# Fitting a nanobody to a bacterial helix-turn-helix regulator

The site on this bacterial helix-turn-helix transcriptional regulator mixes charged side chains, hydrophobic ones and exposed loop backbone. A binder has to cover the greasy parts while compensating the polar groups for the water they lose. All structures and binding outcomes here were predicted by computer rather than measured.

Target sequence: METWMAQPDLDEIDVATILQALADPTRLRIVRLLDQVEEATCTALDLPVKVSTVSHHVNILRHSGVVSTRIEGTSRPSRLRRDDLERRFPGLLSSILTAKPPRDSEEPTALSKPG

Starting nanobody: EVQLLESGGGEVQPGGSLRLSCAASGFTFSDSDMSWYRQAPGKQREWVSVISNWGDTAYAESVKGRFTISRDNAKNTLYLQMSSLRAEDTAVYYCAKAKQRSGRGDGPSDYYWGQGTLVTVKP

Modelled complex:
């Protein structure tokens, strides 16, 4: 039997709540990683922060409606609420997830020193 | 046409190490997220690790601390460094690329796959 941690009904969530949850660089990295897997625990996410910090951010994402977290014994894997988000906010998550990383700044001029 | 070709598999003793490679072509490798999966005999294919085009990584709990995913964008090559190998790691290892970044499903048809490379850890 699958048990899920509490999460909001997205029909009652303003789009601003989703945007605020995603306006954090660490939470964006979490969401991008979760997009690449069916689900992952906080320890599976190899981010340059403590696991307790990842857990804090996952909780924020869950309370906003971006992720669901399942209880499986002592394990708490999370996944994106992809279908729910697409149904409630068509195109929002996909636009964010198709963003490419910033390229390096403009090629340094060979004649000038950085500085 | 997307092509993925794994290599580096073989037989190894418990506690040993192997490095798998995946040569990629037919797409912009540096813009793509890349994954390793594995399939042991009689079991479903399972996720092992992912490296994003942003450079972030994630690992299945069963391999955390023993396997390291990496990429060389200049060589269009994905790597999996496997250490402290156990009998349970015996599987065919697959390089994988999702067909779409957004709106993806989680089924096998949502990925491009290589042919796989066999890793056997002798008991």
């Amino acid at each position: 039997m699958e048990t899920w941690m509490a999460q909001p009904d997205l029909d009652e969530i303003d789009v601003a709540t989703i945007l605020q949850a995603l306006a954090d660089p660490t939470r964006l990295r979490i969401v991008r990683l979760l997009d690449q897997v069916e689900e992952a625990t906080c320890t599976a996410l190899d981010l340059p922060v403590k696991v307790s910090t990842v857990s804090h951010h996952v909780n924020i994402l869950r309370h906003s409606g971006v992720v669901s977290t399942r209880i499986e014994g002592t394990s708490r894997p999370s996944r994106l609420r992809r279908d729910d988000l697409e149904r409630r906010f068509p195109g929002l998550l996909s636009s964010i997830l198709t963003a490419k990383p910033p390229r390096d700044s403009e090629e340094p001029t060979a004649l000038s020193k950085p500085g | 046409e997307v092509q993925l070709l794994e290599s580096g598999g073989g037989e190894v003793q418990p506690g040993g190490s192997l490095r798998l490679s995946c040569a990629a072509s037919g797409f912009t490798f540096s813009d793509s997220d890349m994954s390793w999966y594995r399939q042991a005999p009689g079991k479903q294919r399972e996720w092992v690790s992912v490296i994003s085009n942003w450079g972030d990584t994630a690992y299945a709990e069963s391999v955390k601390g023993r396997f390291t995913i990496s990429r060389d964008n200049a060589k269009n090559t994905l790597y999996l460094q496997m250490s402290s190998l156990r009998a349970e790691d015996t599987a065919v290892y697959y390089c994988a690329k999702a067909k779409q970044r957004s709106g993806r499903g989680d089924g096998p048809s949502d990925y491009y796959w290589g042919q796989g490379t066999l890793v056997t850890v002798k008991p």

Numbering runs sequentially along each chain, without an antibody scheme. Every swap was made in the nanobody and judged against the running best, initially the starting design.

## Trial 1

Val50Thr with Trp54Tyr was predicted to destabilize the complex severely. In CDR2, Val50 had rested against target Gln36, and Trp54 against target Arg32, Lys100, Pro101 and Pro102. Both swaps reduced hydrophobic surface, a possible cause, but the variant could not be placed reliably.

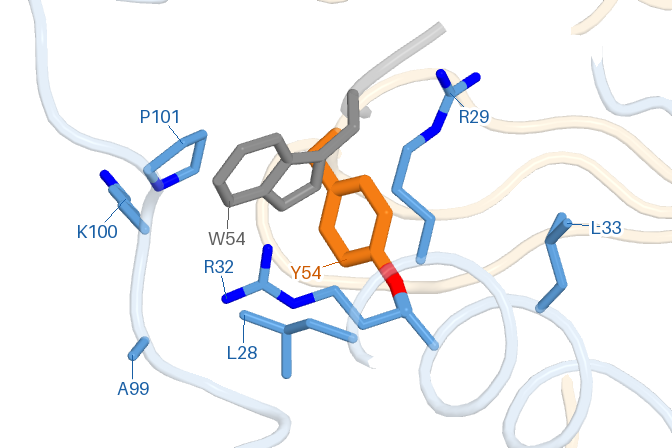
Trp54Tyr is shown with the old side chain gray, the new one orange and target residues, including Arg32, Lys100 and Pro101, blue. These views use one predicted model apiece and draw its polar contacts as dashes; some don't hold up in repeat predictions, and the text doesn't count them.

## Trial 2

For Trp54Tyr with Arg104Gly, the predicted effect was strongly negative. Besides shrinking the CDR2 ring, this removed a CDR3 side chain that had lain against target Asp35. No dependable binding geometry emerged, and neither trial isolated the tyrosine's effect.

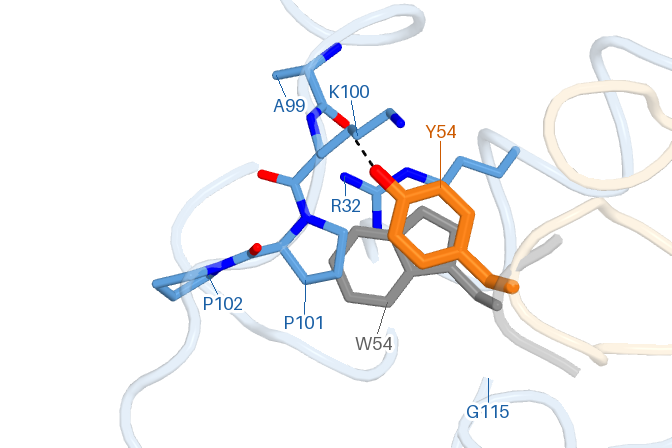
Trp54Tyr appears beside target Arg32, Pro101 and Pro102.

## Trial 3

Thr57Asn plus Arg101Gly was expected to hurt badly. Thr57 in CDR2 had hydrogen-bonded to target Asp46 through both backbone and side chain, while Arg101 in CDR3 had bonded to the backbone of target Leu97. Disturbing these anchors may explain why no convincing complex appeared.

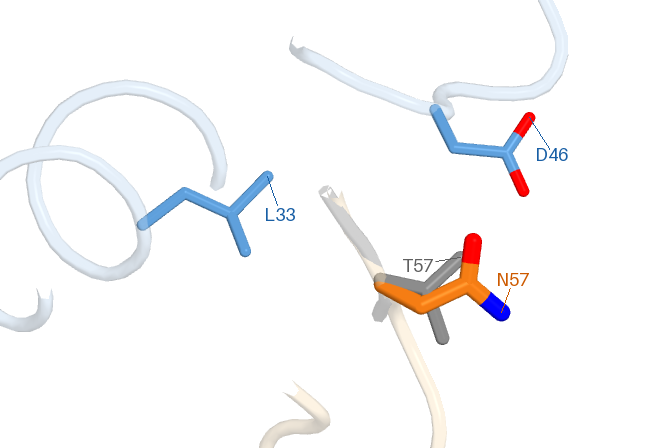
Thr57Asn is overlaid on the earlier pose near target Leu33 and Asp46.

## Trial 4

Asp31Trp and Asn53Val together were predicted to be damaging. Asp31 in CDR1 had formed a salt bridge with target Lys100, whereas Asn53 in CDR2 only grazed target Pro101. Tryptophan cannot supply that charge pairing, a plausible cost, although the new arrangement was uncertain.

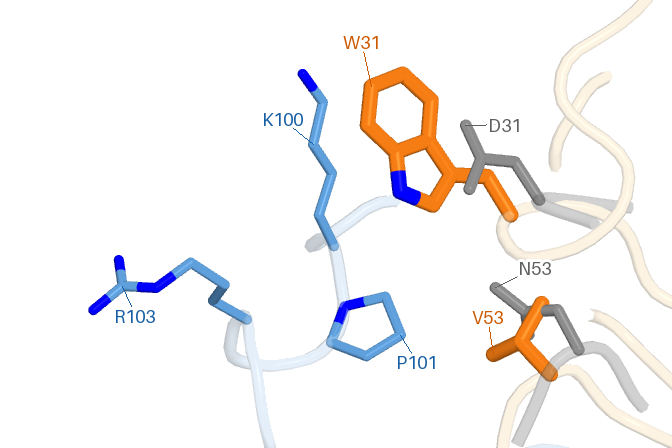
Asp31Trp and Asn53Val appear with target Lys100 and Pro101.

## Trial 5

A large predicted destabilization followed Asp56Leu with Ala58Ile. In CDR2, Asp56 had paired with target Arg29, and Ala58 had sat against target Leu45. The variant had no trustworthy placement, perhaps because of the lost charge, the added bulk or both.

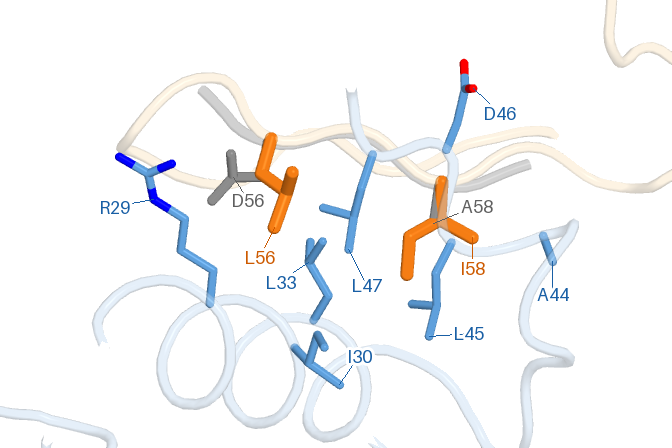
Asp56Leu and Ala58Ile are shown with target Arg29, Leu33 and Leu45.

## Trial 6

Ser35Asp with Ser102Ala was predicted to be very damaging. Ser35 in CDR1 had brushed target Gln36, and Ser102 in CDR3 had contacted target Ser94. A partly buried carboxylate could be costly, but there was no reliable structure to support that explanation.

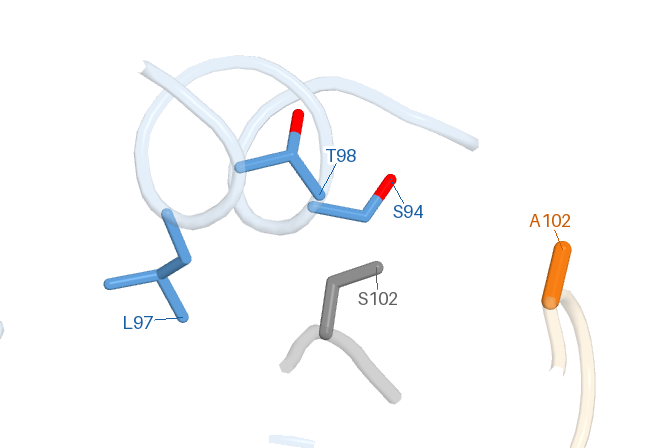
Ser102Ala is overlaid on the earlier pose beside target Ser94, Leu97 and Thr98.

## Trial 7

The predicted effect of Asn53Ser with Arg101Met was negative. Asn53 had little contact to lose, but methionine could not reproduce the hydrogen bond from Arg101 to the backbone of target Leu97. That may have mattered, though the variant's contacts remained unresolved.

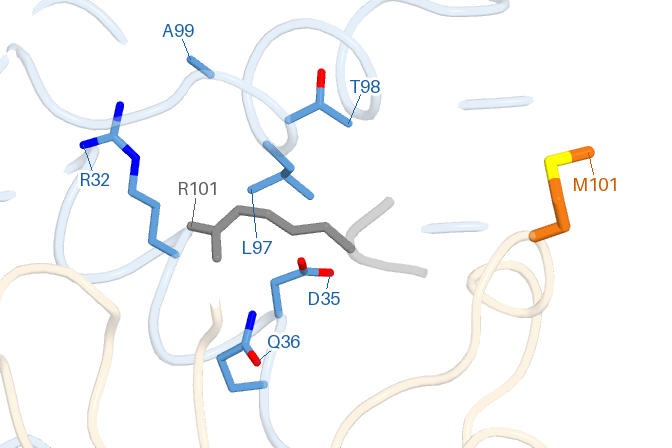
Arg101Met is overlaid on the earlier pose near target Gln36 and Leu97.

## Trial 8

Asn53Trp with Asp106Val was predicted to stabilize the complex greatly, and both swaps entered the running best. Trp53 lay against target Lys100 and Pro101, where asparagine had hardly reached. In CDR3, Asp106 had sat near the like charge of target Glu38, whereas Val106 nestled against target Gln36, Val37 and Glu38. Added packing and relief of repulsion probably contributed, in unknown shares.

The nanobody also shifted. Its Glu61 gained hydrogen bonds to target Thr41 and Ala44, and its Gly103 to target Arg82, while its Asp31 and Trp54 gave up some packing.

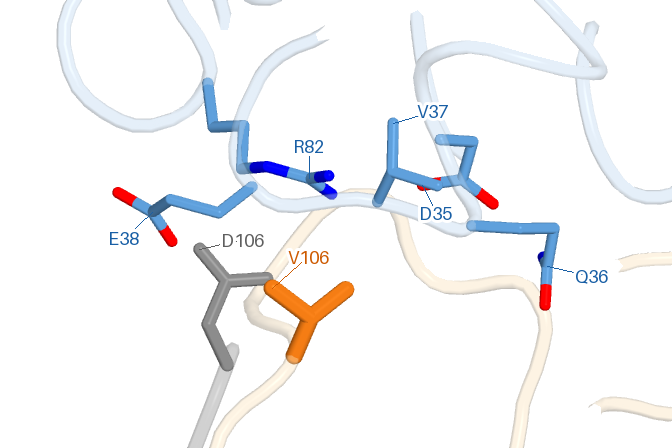
Asp106Val appears with target Gln36, Val37 and Glu38.

## Trial 9

On the new running best, Val50Ala plus Thr57Asn was expected to hurt greatly. Ala50 still touched target Gln36, but binder Asp33 lost its hydrogen bond there. Asn57 kept the backbone bond to target Asp46 without threonine's side-chain bond. A thinner polar network may account for the decline.

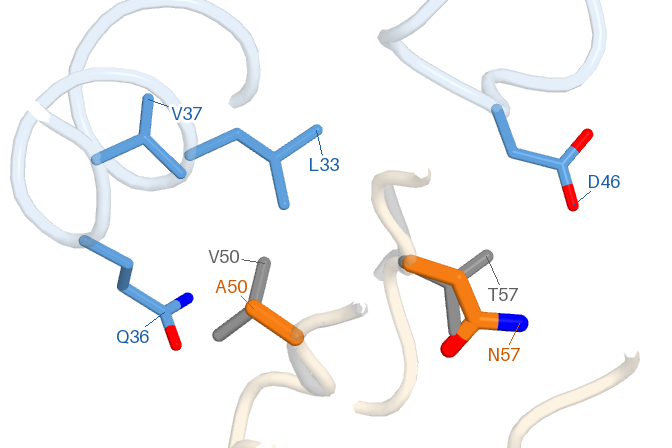
Thr57Asn and Val50Ala are shown with target Gln36 and Asp46.

## Trial 10

Asp56Glu with Arg104Gly had a strongly negative predicted effect. Glu56 kept the salt bridge to target Arg29 and added one to target Arg32. Arg104, which now paired with target Glu86, gave way to a glycine whose backbone bonded to target Arg82. The extra bridge apparently could not offset losing that pair and hydrogen bonds from binder Glu61 and Gly103.

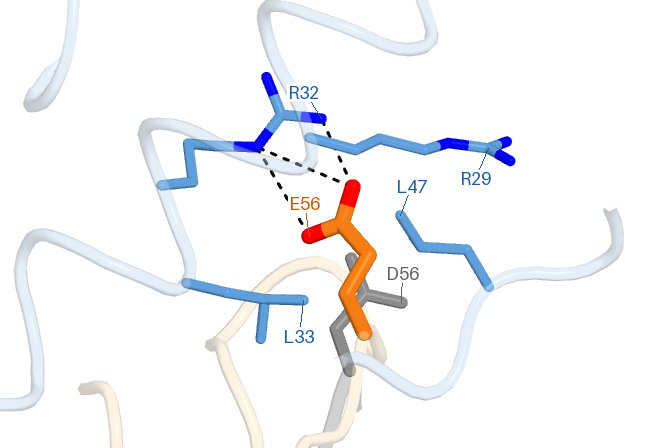
Asp56Glu appears beside target Arg29, Arg32 and Leu33.

## Trial 11

Ser52Thr and Ala58Phe were predicted to be highly damaging together. Ser52 in CDR2 had made no consistent target contact, while Ala58 had met target Leu45. No credible complex resulted, possibly because a phenyl ring could not fit where a methyl had.

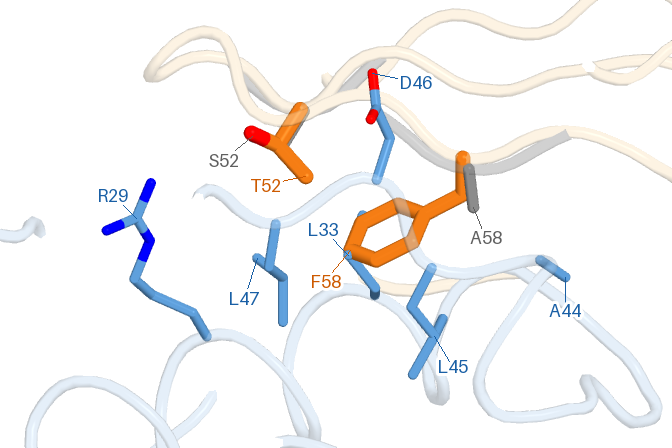
Ala58Phe and Ser52Thr are overlaid on the earlier pose near target Leu33 and Leu45.

## Trial 12

Thr57Asn with Arg101Ile was predicted to destabilize the complex. Ile101 settled against target Leu97 and Thr98, which arginine by now only skimmed. However, Asn57 again lacked the side-chain bond to target Asp46, and binder Arg104 lost its bridge to target Glu86. These losses plausibly outweighed the packing.

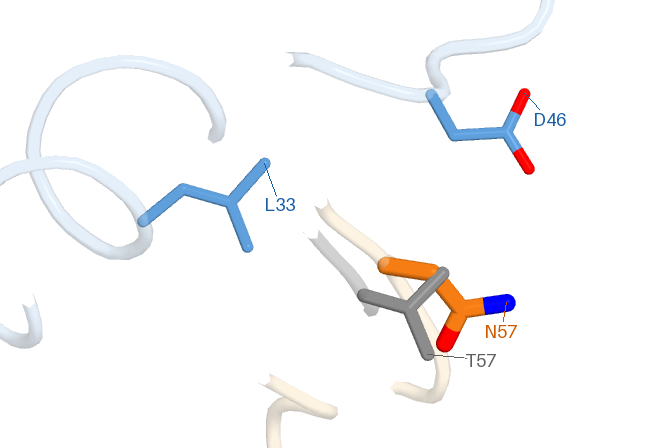
Thr57Asn is shown beside target Leu33 and Asp46.

## Trial 13

Combining Asp56Glu with Ala58Phe was expected to hurt severely. Both enlarged CDR2 side chains, facing target Arg29 and Leu45 respectively, and the binding mode became uncertain. Since Glu56 had been accommodated in trial 10, suspicion fell more on phenylalanine.

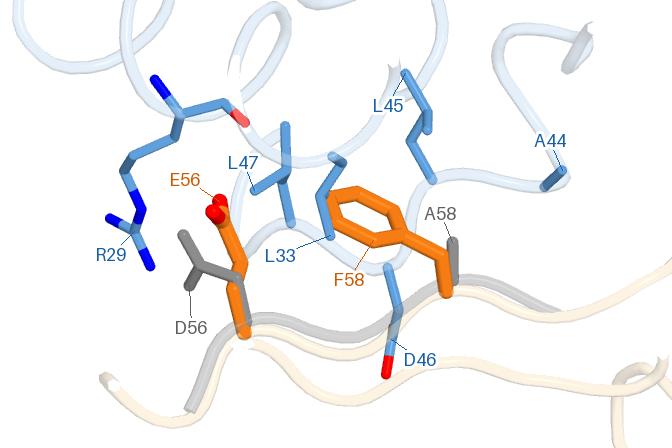
Ala58Phe and Asp56Glu are overlaid on the earlier pose near target Arg29 and Leu45.

## Trial 14

For Arg101Tyr with Arg104Gly, the predicted effect was negative. Tyr101, like arginine, made only glancing contacts. Gly104 bonded to target Arg82 in place of binder Gly103, but the salt bridge to target Glu86 vanished. A new bond from binder Ser102 to the backbone of target Ser94 seemingly did not compensate.

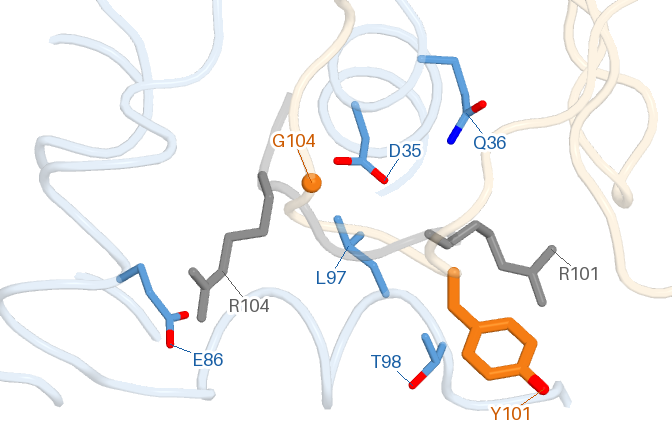
Arg101Tyr and Arg104Gly appear with target Asp35, Glu86 and Thr98.

## Trial 15

Trp54Asn plus Thr57Glu was predicted to destabilize the complex sharply. The first removed a ring lying against target Arg32 and Pro101, and the second put an acid where threonine had bonded to target Asp46. Lost packing and repulsion were plausible causes, but no firm geometry was obtained.

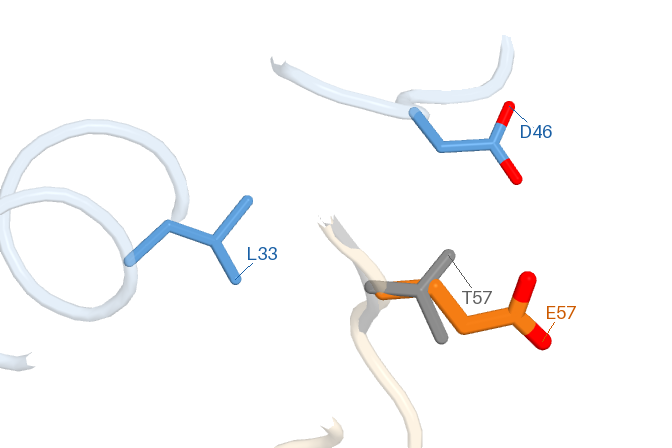
Thr57Glu is overlaid on the earlier pose beside target Leu33 and Asp46.

## Trial 16

Thr57Phe with Gly103Glu was predicted to be very damaging. Phe57 kept the backbone bond to target Asp46 but replaced the side-chain bond with packing. In CDR3, Glu103 lost glycine's backbone bonds to target Asp35 and Arg82. The nanobody shifted, and its Arg104 left target Glu86 for target Asp35, where nearby target Arg82 may have repelled it.

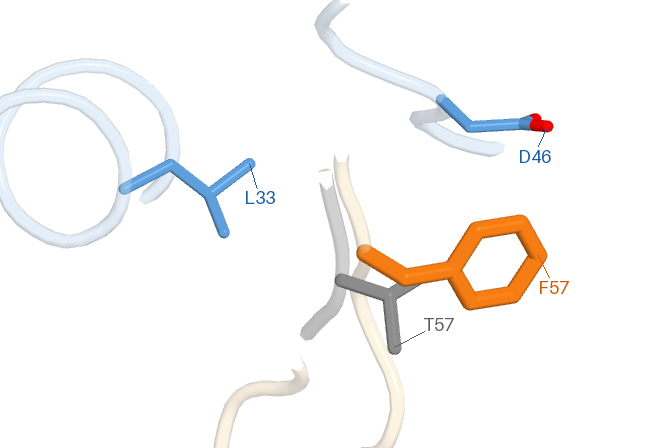
Thr57Phe appears with target Leu33 and Asp46.

## Trial 17

A strongly negative predicted effect came with Asp56Trp and Tyr59Trp. Asp56 had supplied the counter-charge for target Arg29, and Tyr59 in CDR2 had paired backbones with target Ala44. The variant could not be positioned with confidence, perhaps reflecting lost charge and crowding.

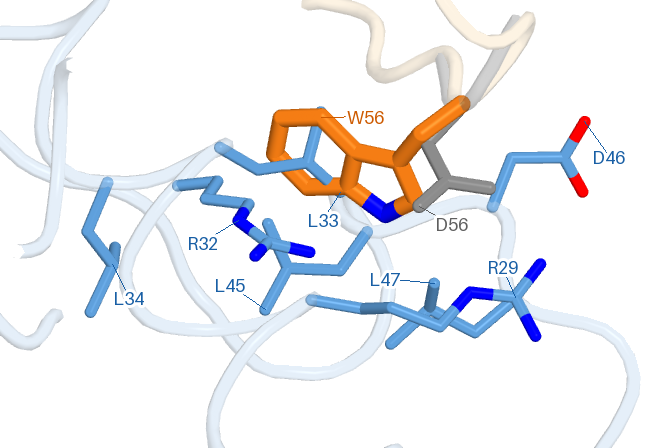
Asp56Trp is overlaid on the earlier pose near target Arg29 and Leu33.

## Trial 18

Thr57Arg with Tyr59Thr was predicted to be advantageous, and both swaps joined the running best. Arg57 kept the backbone bond to target Asp46 and replaced threonine's side-chain bond with a salt bridge. Thr59 lost tyrosine's packing against that aspartate but still paired backbones with target Ala44. The bridge probably outweighed contacts lost by binder Glu61, Lys64 and Gly103, although neither swap was tested alone.

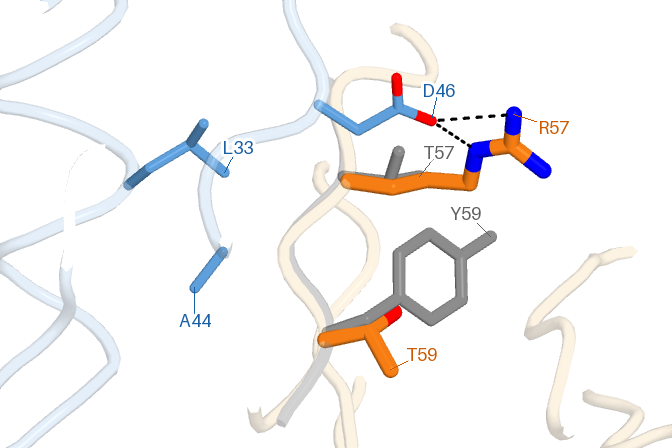
Thr57Arg and Tyr59Thr are shown with target Ala44 and Asp46.

## Trial 19

Trp53Tyr with Trp54Ile was predicted to be tolerated, with essentially no change, so the running best stayed. Both new residues still touched target Pro101. Ile54 lost the contact with target Arg32, while Tyr53 added a hydrogen bond to the backbone of target Ala99 and binder Arg101 regained its bond to target Leu97. These changes may have balanced out.

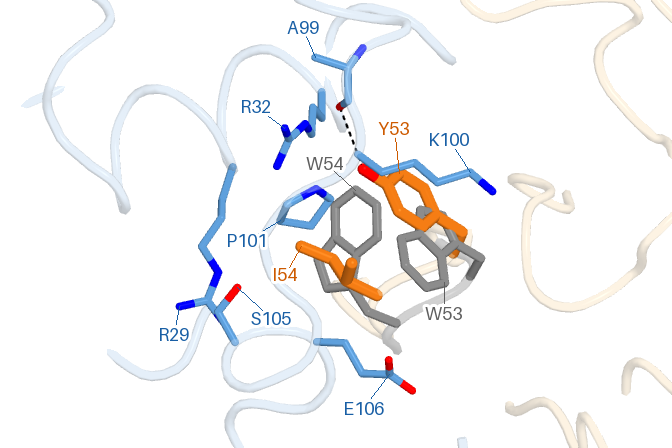
Trp53Tyr and Trp54Ile appear with target Arg32, Ala99 and Pro101.

## What this target wants from a binder

The overall best came from trial 18 and carried Asn53Trp, Thr57Arg, Tyr59Thr and Asp106Val. Its interface was confidently modelled, and its predicted binding was far better than the start's.

Final sequence: EVQLLESGGGEVQPGGSLRLSCAASGFTFSDSDMSWYRQAPGKQREWVSVISWWGDRATAESVKGRFTISRDNAKNTLYLQMSSLRAEDTAVYYCAKAKQRSGRGVGPSDYYWGQGTLVTVKP

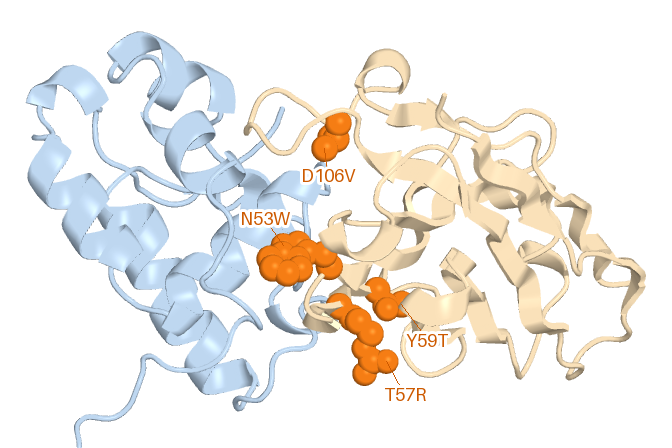
The final complex shows the target in pale blue and the nanobody in pale orange, with side chains that differ from the start as orange spheres.

The predictions favored an interface built on CDR2. Binder positions 57 and 59 paired backbones with target Asp46 and Ala44, supported by an acid at 56 for target Arg29, a small residue at 58 against target Leu45, and arginine at 57 for target Asp46. Target Pro101 suited an aromatic at binder position 53 and a hydrophobic side chain at 54, neither necessarily tryptophan.

Elsewhere, they favored keeping binder Asp31 opposite target Lys100, Val50 against target Gln36, and Gly103 and Arg104 in CDR3, with a neutral, hydrophobic residue at 106 beside target Val37 and Glu38. They argued against acids facing target acids, bulk at binder positions 56 and 58, and trading polar partners for packing. Because every swap came in a pair, these single-position preferences remain inferences.